Mutating an antibody Fv against Pelosinus enzyme I

The antibody covered a largely helical surface of PtsI, enzyme I of the Pelosinus phosphotransferase system, where aliphatic side chains and a tyrosine lay among charged and polar residues. All structures and binding outcomes described here were computed, and none was measured.

Target sequence: MKSDGLAGGDGITIASGSIMSQNAKEKNRFLAAQQAAEAEITILQQLNGKDSEAEVLAVYKELVSARSLSNSIVTFINQNFASAETAVEHTVDEIISMLILLENDYMLQRAVNIEEIGNRLLHHLQRPES

Starting Fv: VH: QVQLQQSGAELSKPGASVKMSCKASGYTFTNFMMHWIKQRPGQGLEWIGYINPAYGSTEYNQNFKDKATLTADKSSSTAYMELSSLTSEDSAVYYCARDNLGLDYWGQGTTLTVSS VL: DIQLTQSPSSLAVSAGDNVTMSCKSSQSLLLPGNFLELLAWYQQKPGQSPKLLIYWASSRYSGVPDRFTGSGSGTDFTLTISRVQVEDLAIYYCHQSLSGHTFGGGTKLEIK

Folding the sequences together gives this model.
């Protein structure tokens, strides 16, 4: 059998190494956006002192770095070969949809907070400079 | 610093009512819901309900729906719980706790003793 | 009504040990379509009010030492304390917020 220019004998294997590298790239983009969002919130807390915005910012700081949220987003990227933006949007929208369906103030407050976190993460993912 | 300062110990008789308070400081009272939790001596924690101080809306544990009434005064940053028709089963420590992803700050507790 | 069963009811260990305690829910605490588990862990030291350790099953609250680890999903949840210290003497409670609010019965940890 003559090869048509393929080296390494991967005739039927799709470039899974490239897919794995792209997933790692998107994971790193998400992690960088998470760090940037947390850093920005920390600075805003310091600038706002004791006002009501500073208290809300403390809530957002806790949420944006939440381990369970991070794990969910990274898992979605790896399982679906998704961009960081798509993984954030999907994860946040799923959480919000379920919280709203439960129809009480406890769940609605969490939905508002999760929506804000999603917006902050997407903002930092949409910034092309590093 | 966030602080929840609860009112002092109460001694009451069966059939009476009692109203205890939880004064919040160090944060904006209306930004966070306030929960109330019961703990009888040597026993675990039992959720009573919460109030949203911004709007006065509440949710109760069904077991406390006819026992507890939660209110809040925005001007004094104080949440209140009234317990009615007291029995010895109401003797406990009662905590208020602020809701932030979980119950992140708790008052020191108010001890209620109901004796005949 | 969602019931939470904690085990063991008590245990005693030496400082430096790793300990694990269980919280089992009568219903899944997972929001469908996502990976959030509405379970929290609280620590109550003798004579003190409870303190939040873990929210969403595995997220450590700010300021909680990293030797406290929450894990599990669905109905089976675990709190692990690595290299237990004397100040970890407490009762540990799990709590669910998916449907109403329920605390587990607690696990008492003693340090020898």
């Amino acid at each position: 059998m003559k090869s048509d220019g393929l080296a390494g004998g991967d005739g039927i294997t799709i470039a899974s190494g490239s897919i794995m590298s792209q997933n790692a790239k998107e994971k790193n983009r998400f992690l960088a956006a998470q760090q940037a969002a947390e850093a920005e919130i920390t600075i805003l807390q310091q600038l706002n002192g004791k006002d009501s915005e500073a208290e809300v910012l403390a809530v957002y700081k806790e949420l944006v770095s939440a381990r369970s949220l991070s794990n969910s987003i990274v898992t979605f990227i790896n399982q679906n070969f998704a961009s960081a933006e798509t993984a954030v949007e999907h994860t946040v929208d799923e959480i919000i949809s379920m919280l709203i369906l439960l129809e009480n103030d406890y769940m609605l407050q969490r939905a508002v907070n999760i929506e804000e976190i999603g917006n902050r993460l997407l903002h930092h993912l949409q910034r092309p400079e590093s | 610093q966030v602080q929840l300062q609860q009112s002092g110990a109460e001694l009451s008789k069966p059939g009476a009512s009692v109203k205890m308070s939880c004064k919040a400081s160090g944060y904006t009272f209306t930004n966070f819901m306030m929960h109330w939790i019961k703990q009888r001596p040597g026993q675990g924690l039992e959720w009573i309900g919460y109030i949203n101080p911004a709007y006065g809306s509440t949710e109760y544990n069904q077991n406390f729906k006819d026992k507890a009434t939660l209110t809040a005064d925005k001007s004094s940053s104080t949440a209140y719980m009234e317990l009615s028709s007291l029995t010895s089963e109401d003797s406990a420590v009662y905590y208020c706790a602020r809701d932030n992803l979980g119950l992140d700050y708790w008052g020191q507790g108010t001890t209620l003793t109901v004796s005949s | 009504d969602i019931q939470l069963t904690q085990s063991p009811s008590s245990l005693a260990v030496s400082a430096g040990d790793n300990v694990t305690m269980s919280c089992k829910s009568s219903q899944s605490l997972l929001l469908p379509g996502n990976f959030l588990e509405l379970l929290a862990w609280y620590q109550q030291k003798p004579g003190q009010s409870p303190k939040l350790l873990i929210y969403w099953a595995s997220s450590r609250y700010s300021g909680v030492p990293d030797r406290f680890t929450g894990s599990g999903s669905g109905t089976d949840f675990t709190l692990t304390i690595s290299r237990v210290q004397v100040e970890d003497l407490a009762i540990y409670y799990c709590h669910q917020s998916l449907s109403g609010h329920t605390f587990g019965g607690g696990t008492k940890l003693e340090i020898k």

Numbering is sequential along each chain, and antibody residues are marked heavy or light. In the starting model, both chains surrounded target Y106. The heavy chain also reached target E55, V59 and R110, while the light chain covered parts of the target from E62 to S72 and from I95 to L99. Each design was made from, and compared with, the current lead, initially this Fv.

1. Heavy N31D with light L38I scored below the starting Fv. Heavy N31 had only grazed target S52, E55, V56 and Q109, whereas the aspartate made a backbone hydrogen bond to Q109. Light L38I gave up a marginal contact with target M107. Elsewhere, heavy V2 and N100 gained packing, but heavy D104 came close to the like charge of target E55. This design alone could not assign the loss to either mutation.

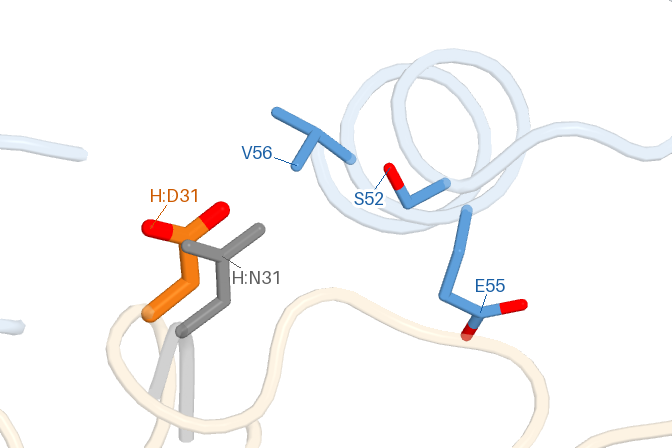
Heavy N31D beside target S52, E55 and V56, with the old side chain gray, the new one orange and target residues blue. The close-ups each come from a single predicted structure, whose polar contacts are dashed; a bond that most other predictions lack is treated as absent in the text.

2. Light L31D left the score essentially unchanged and was not kept. The leucine had rested against target M98 and L99, and the aspartate retained only L99. The pose shifted: among other changes, heavy D99 exchanged its salt bridge to target R110 for a hydrogen bond to target Y106, and heavy T28 gained one to target S52. Gains and losses may have cancelled.

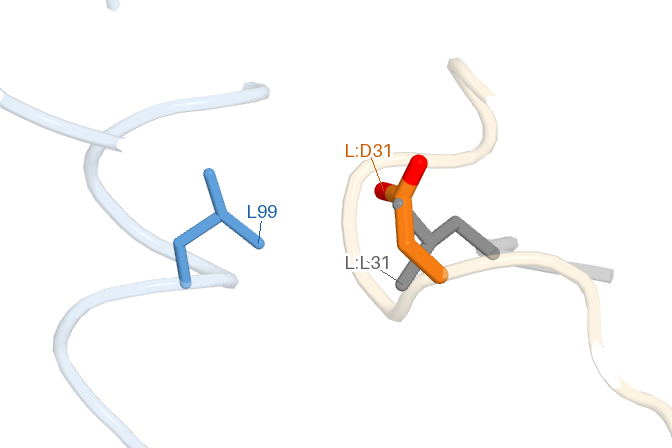
Light L31D near target L99, with the old binder laid onto the new pose.

3. Heavy Y50N gave a poorer predicted binder. The tyrosine, in CDR-H2, had lain against target Y106 and hydrogen-bonded to its backbone. Asparagine held no steady contact, probably because it was too short to span the gap. New packing between light L38 and target M107 did not make up the difference.

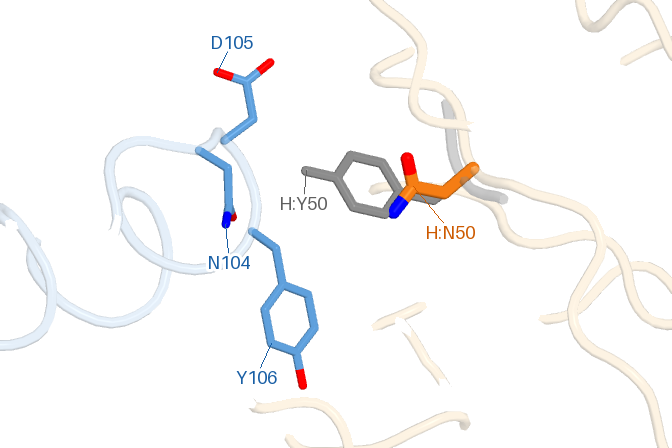
Heavy Y50N with target N104, D105 and Y106.

4. Light S62Y was computed to be unfavorable. The hydrogen bond from this residue's backbone to target E62 survived, but the ring added no contact. Light N34 and L36 lost their packing against target I95, although light F35 picked it up and heavy N100 reached target V59. The local contacts did not explain the decline.

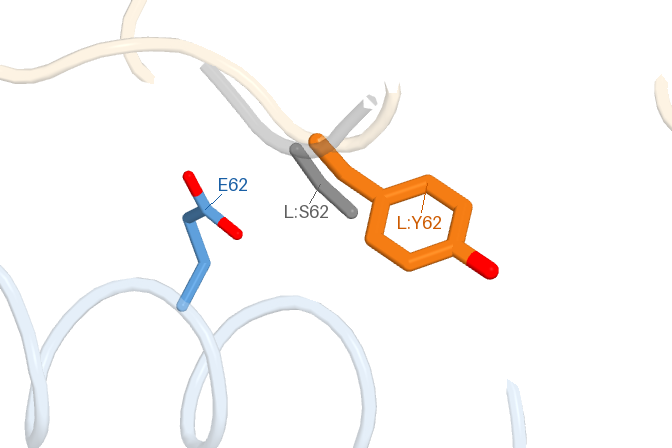
Light S62Y next to target E62.

5. With heavy Y50F and light S58R, the modelled interaction became far weaker. The antibody could not be placed reliably, so only the old contacts offered clues. Phenylalanine lacks the hydroxyl with which heavy Y50 presumably bonded to the backbone of target Y106. Light S58 had just brushed target R67 and S68, where an arginine might bring crowding and charge repulsion. Either mutation could have been responsible.

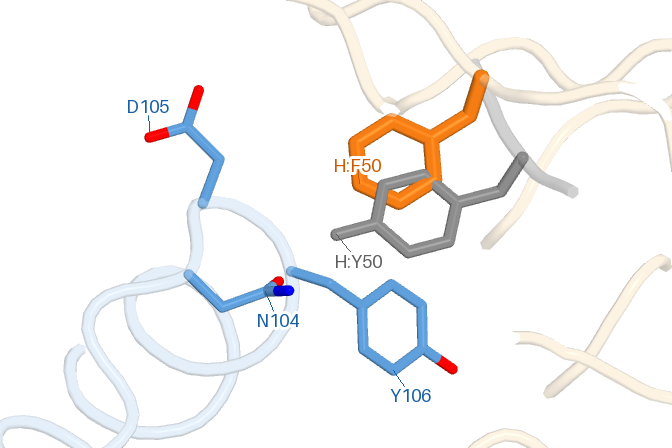
Heavy Y50F with target N104, D105 and Y106.

6. Heavy T28K/S57Y with light W56Y scored far below the current lead and yielded no trustworthy pose. Heavy T28 had hydrogen-bonded to target E55, and heavy S57 to target D105, while light W56 had spread across target L63, A66, S68 and I114. Bulkier residues may not have fitted at the heavy positions, or tyrosine may have covered the mostly nonpolar patch less well than tryptophan.

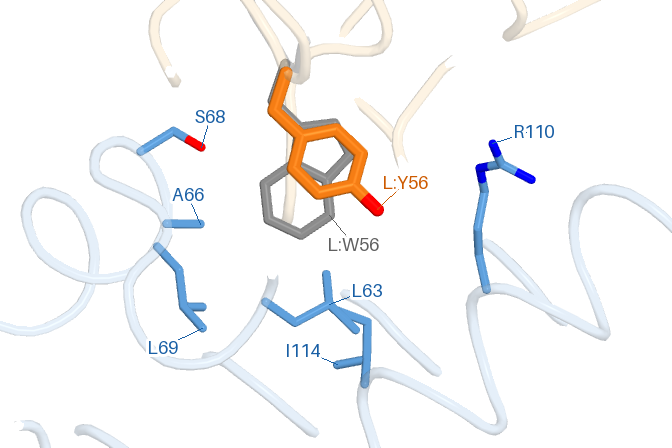
Light W56Y, laid onto the earlier design's pose, among target L63, A66, S68, L69, R110 and I114.

7. Heavy Y27F/Y50W with light S62W was greatly inferior by the score. Heavy Y27 had touched target E55, heavy Y50 had engaged target Y106, and light S62 had bonded to target E62. The new complex was too uncertain to read. Crowding by either tryptophan was plausible, but the mutations could not be judged separately.

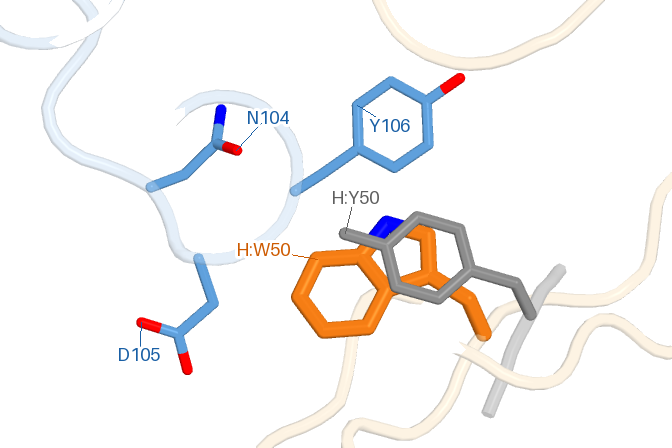
Heavy Y50W with target N104, D105 and Y106.

8. Heavy Y50F/D99E with light S59W was a much poorer predicted binder, with no dependable placement on the target. Each mutation altered a polar contact: heavy Y50 with the backbone of target Y106, heavy D99 with target R110, and light S59 with target R67 and S68. Such bonds depend on geometry, so even glutamate, which preserves the charge but adds a methylene, might have disturbed one.

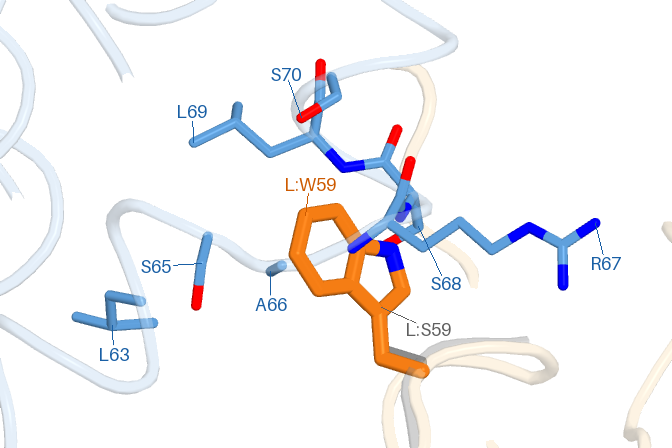
Light S59W, laid onto the earlier design's pose, beside target L63 and S65 through S70.

9. Heavy G102A with light F35L was computed to be strongly unfavorable, and its pose was unresolved. Heavy G102 had sat at the edge of contact with target R110, and light F35 had leaned on target S72. An added methyl might have strained CDR-H3, or leucine might have lacked the ring's reach. The starting Fv remained the current lead.

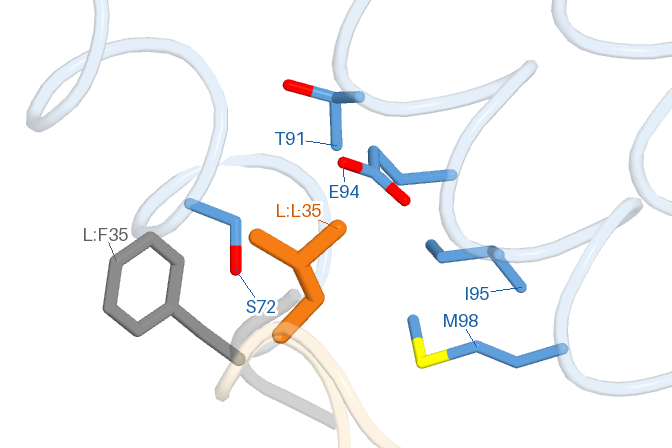
Light F35L near target S72, T91, E94, I95 and M98.

10. Heavy N31D alone scored above the starting Fv and became the current lead. In place of the asparagine's glancing contacts, the aspartate settled against target V56 and made a backbone hydrogen bond to target Q109. Heavy V2, heavy F32 and light F35 gained packing with target E55, V56 and L69, respectively. With no new salt bridge, closer seating seemed a likelier explanation than charge. By comparison, light L38I appeared to have been the liability in design 1.

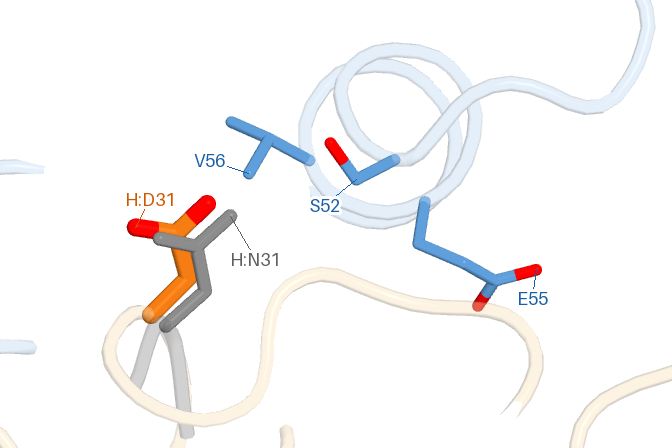
Heavy N31D beside target S52, E55 and V56.

11. The modelled interaction grew stronger with heavy M33F/S57V/N100L, and all three were carried forward. Heavy F33 kept the methionine's contacts with target D105, Y106 and Q109, while heavy V57 replaced a hydrogen bond to target D105 with packing. Heavy L100 retained the contact with target V59 and the backbone hydrogen bond to target R110, and extended to target V56 and Q109. Around target Y106, heavy D99 gained a hydrogen bond, heavy Y50 lost its own, and heavy H35 lost its packing. Greater burial of nonpolar surface may explain the gain, though no mutation was isolated.

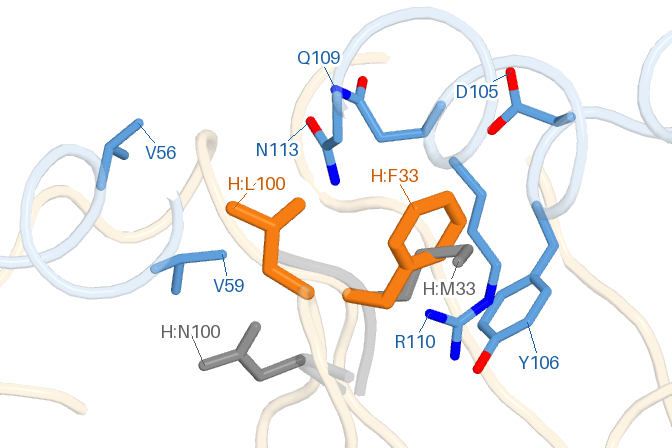
Heavy M33F/N100L among target V56, V59, D105, Y106, Q109, R110 and N113.

12. Heavy D99G with light F35L fell far below the current lead in score. Heavy D99 had packed and hydrogen-bonded with target Y106 and paired with target R110, whereas glycine scarcely reached Y106. Light F35 by then contacted target S68, L69, S72, T91 and I95, but leucine merely skimmed S72. Heavy L100 also lost target V56 and V59. Both mutations stripped away contacts, so both may have contributed.

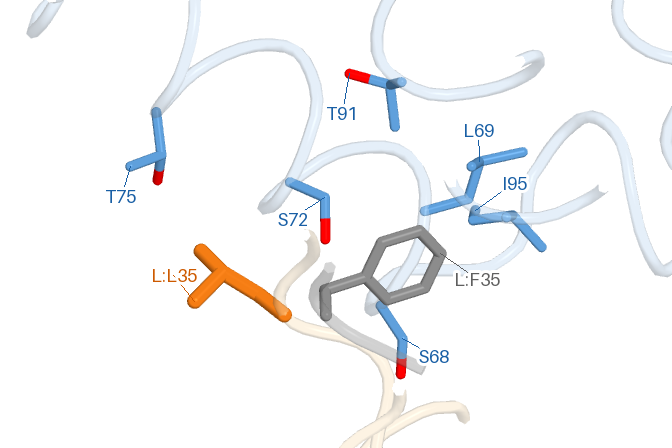
Light F35L with target S68, L69, S72, T75, T91 and I95.

13. Heavy Y27F with light Y61M was a better predicted binder and became the current lead. Each kept its predecessor's partner, target E55 for heavy F27 and target E62 for light M61, so the direct contacts did not explain the gain. It may have arisen elsewhere: heavy R98 came against target E55, and heavy L100 added packing and a backbone hydrogen bond with target N113, although light Y55 lost a hydrogen bond to target E62. Heavy Y27F thus looked an unlikely sole cause of the decline in design 7.

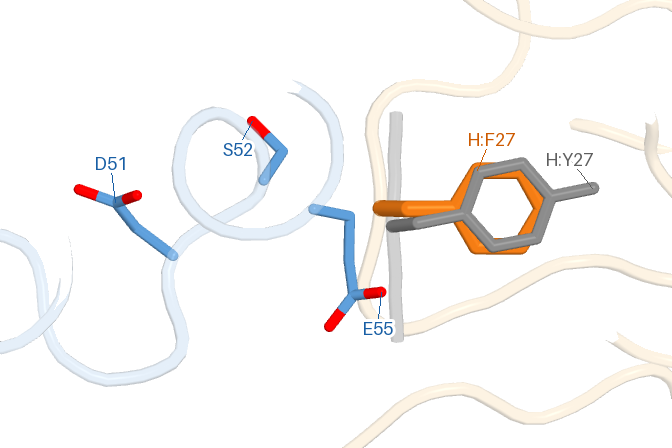
Heavy Y27F near target D51, S52 and E55.

14. Light F35Y scored about level with the current lead and was not adopted. The ring still met target S72, T91 and I95, but exchanged target S68 and L69 for packing with target E94 and a hydrogen bond to target H90. Heavy R98 lost its packing against target E55. The position apparently tolerated a hydroxyl without net benefit.

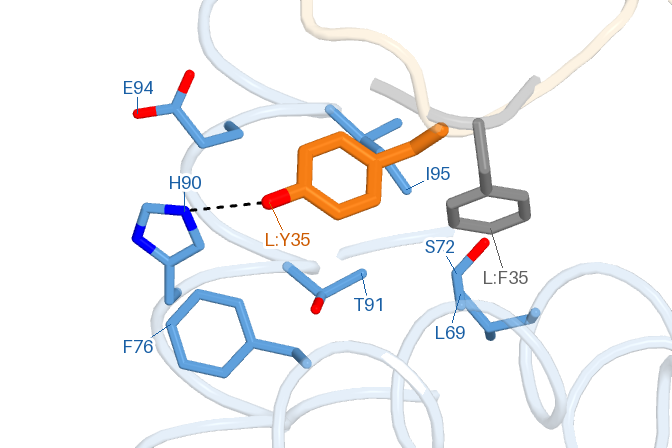
Light F35Y among target L69, S72, F76, H90, T91, E94 and I95.

Design 13 was the best overall, carrying heavy Y27F/N31D/M33F/S57V/N100L and light Y61M. It scored far above the starting Fv, and its interface was predicted with confidence.

Final Fv: VH: QVQLQQSGAELSKPGASVKMSCKASGFTFTDFFMHWIKQRPGQGLEWIGYINPAYGVTEYNQNFKDKATLTADKSSSTAYMELSSLTSEDSAVYYCARDLLGLDYWGQGTTLTVSS VL: DIQLTQSPSSLAVSAGDNVTMSCKSSQSLLLPGNFLELLAWYQQKPGQSPKLLIYWASSRMSGVPDRFTGSGSGTDFTLTISRVQVEDLAIYYCHQSLSGHTFGGGTKLEIK

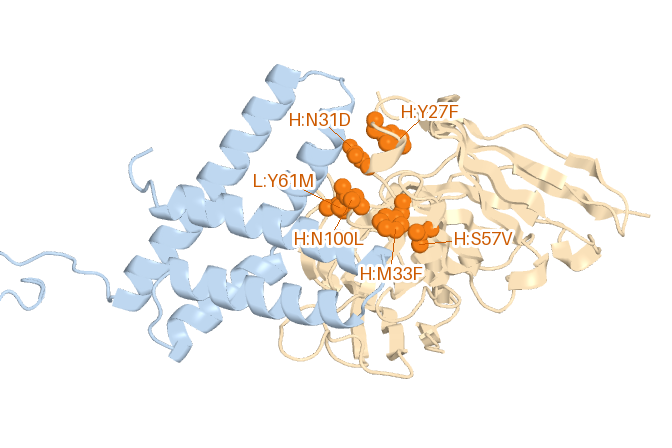
The final complex, with the target pale blue, the binder pale orange and side chains that differ from the start as orange spheres.

The predictions favored a binder that enclosed target Y106 with aromatic rings, heavy F33 and Y50, and placed a short acidic residue, heavy D99, in reach of both target Y106 and R110. They favored nonpolar coverage of target V56, V59 and L63 by heavy F32, L100 and L101, with heavy D31 alongside, the only mutation to improve the score by itself. On the light chain, the best models kept the broad ring of W56 over target L63, A66 and I114, phenylalanine or tyrosine at position 35 against target S72 and I95, and small hydrogen-bonding serines at 59 and 62.

The clearest changes to avoid were heavy Y50N, light S62Y and, by inference, light L38I. Every design that replaced heavy Y50 or D99, or included light F35L, scored lower, although of these only heavy Y50N was tried alone. Overall, the predictions favored extending close packing around the existing aromatic and salt-bridge contacts, and a new hydrogen bond did not by itself ensure a better score.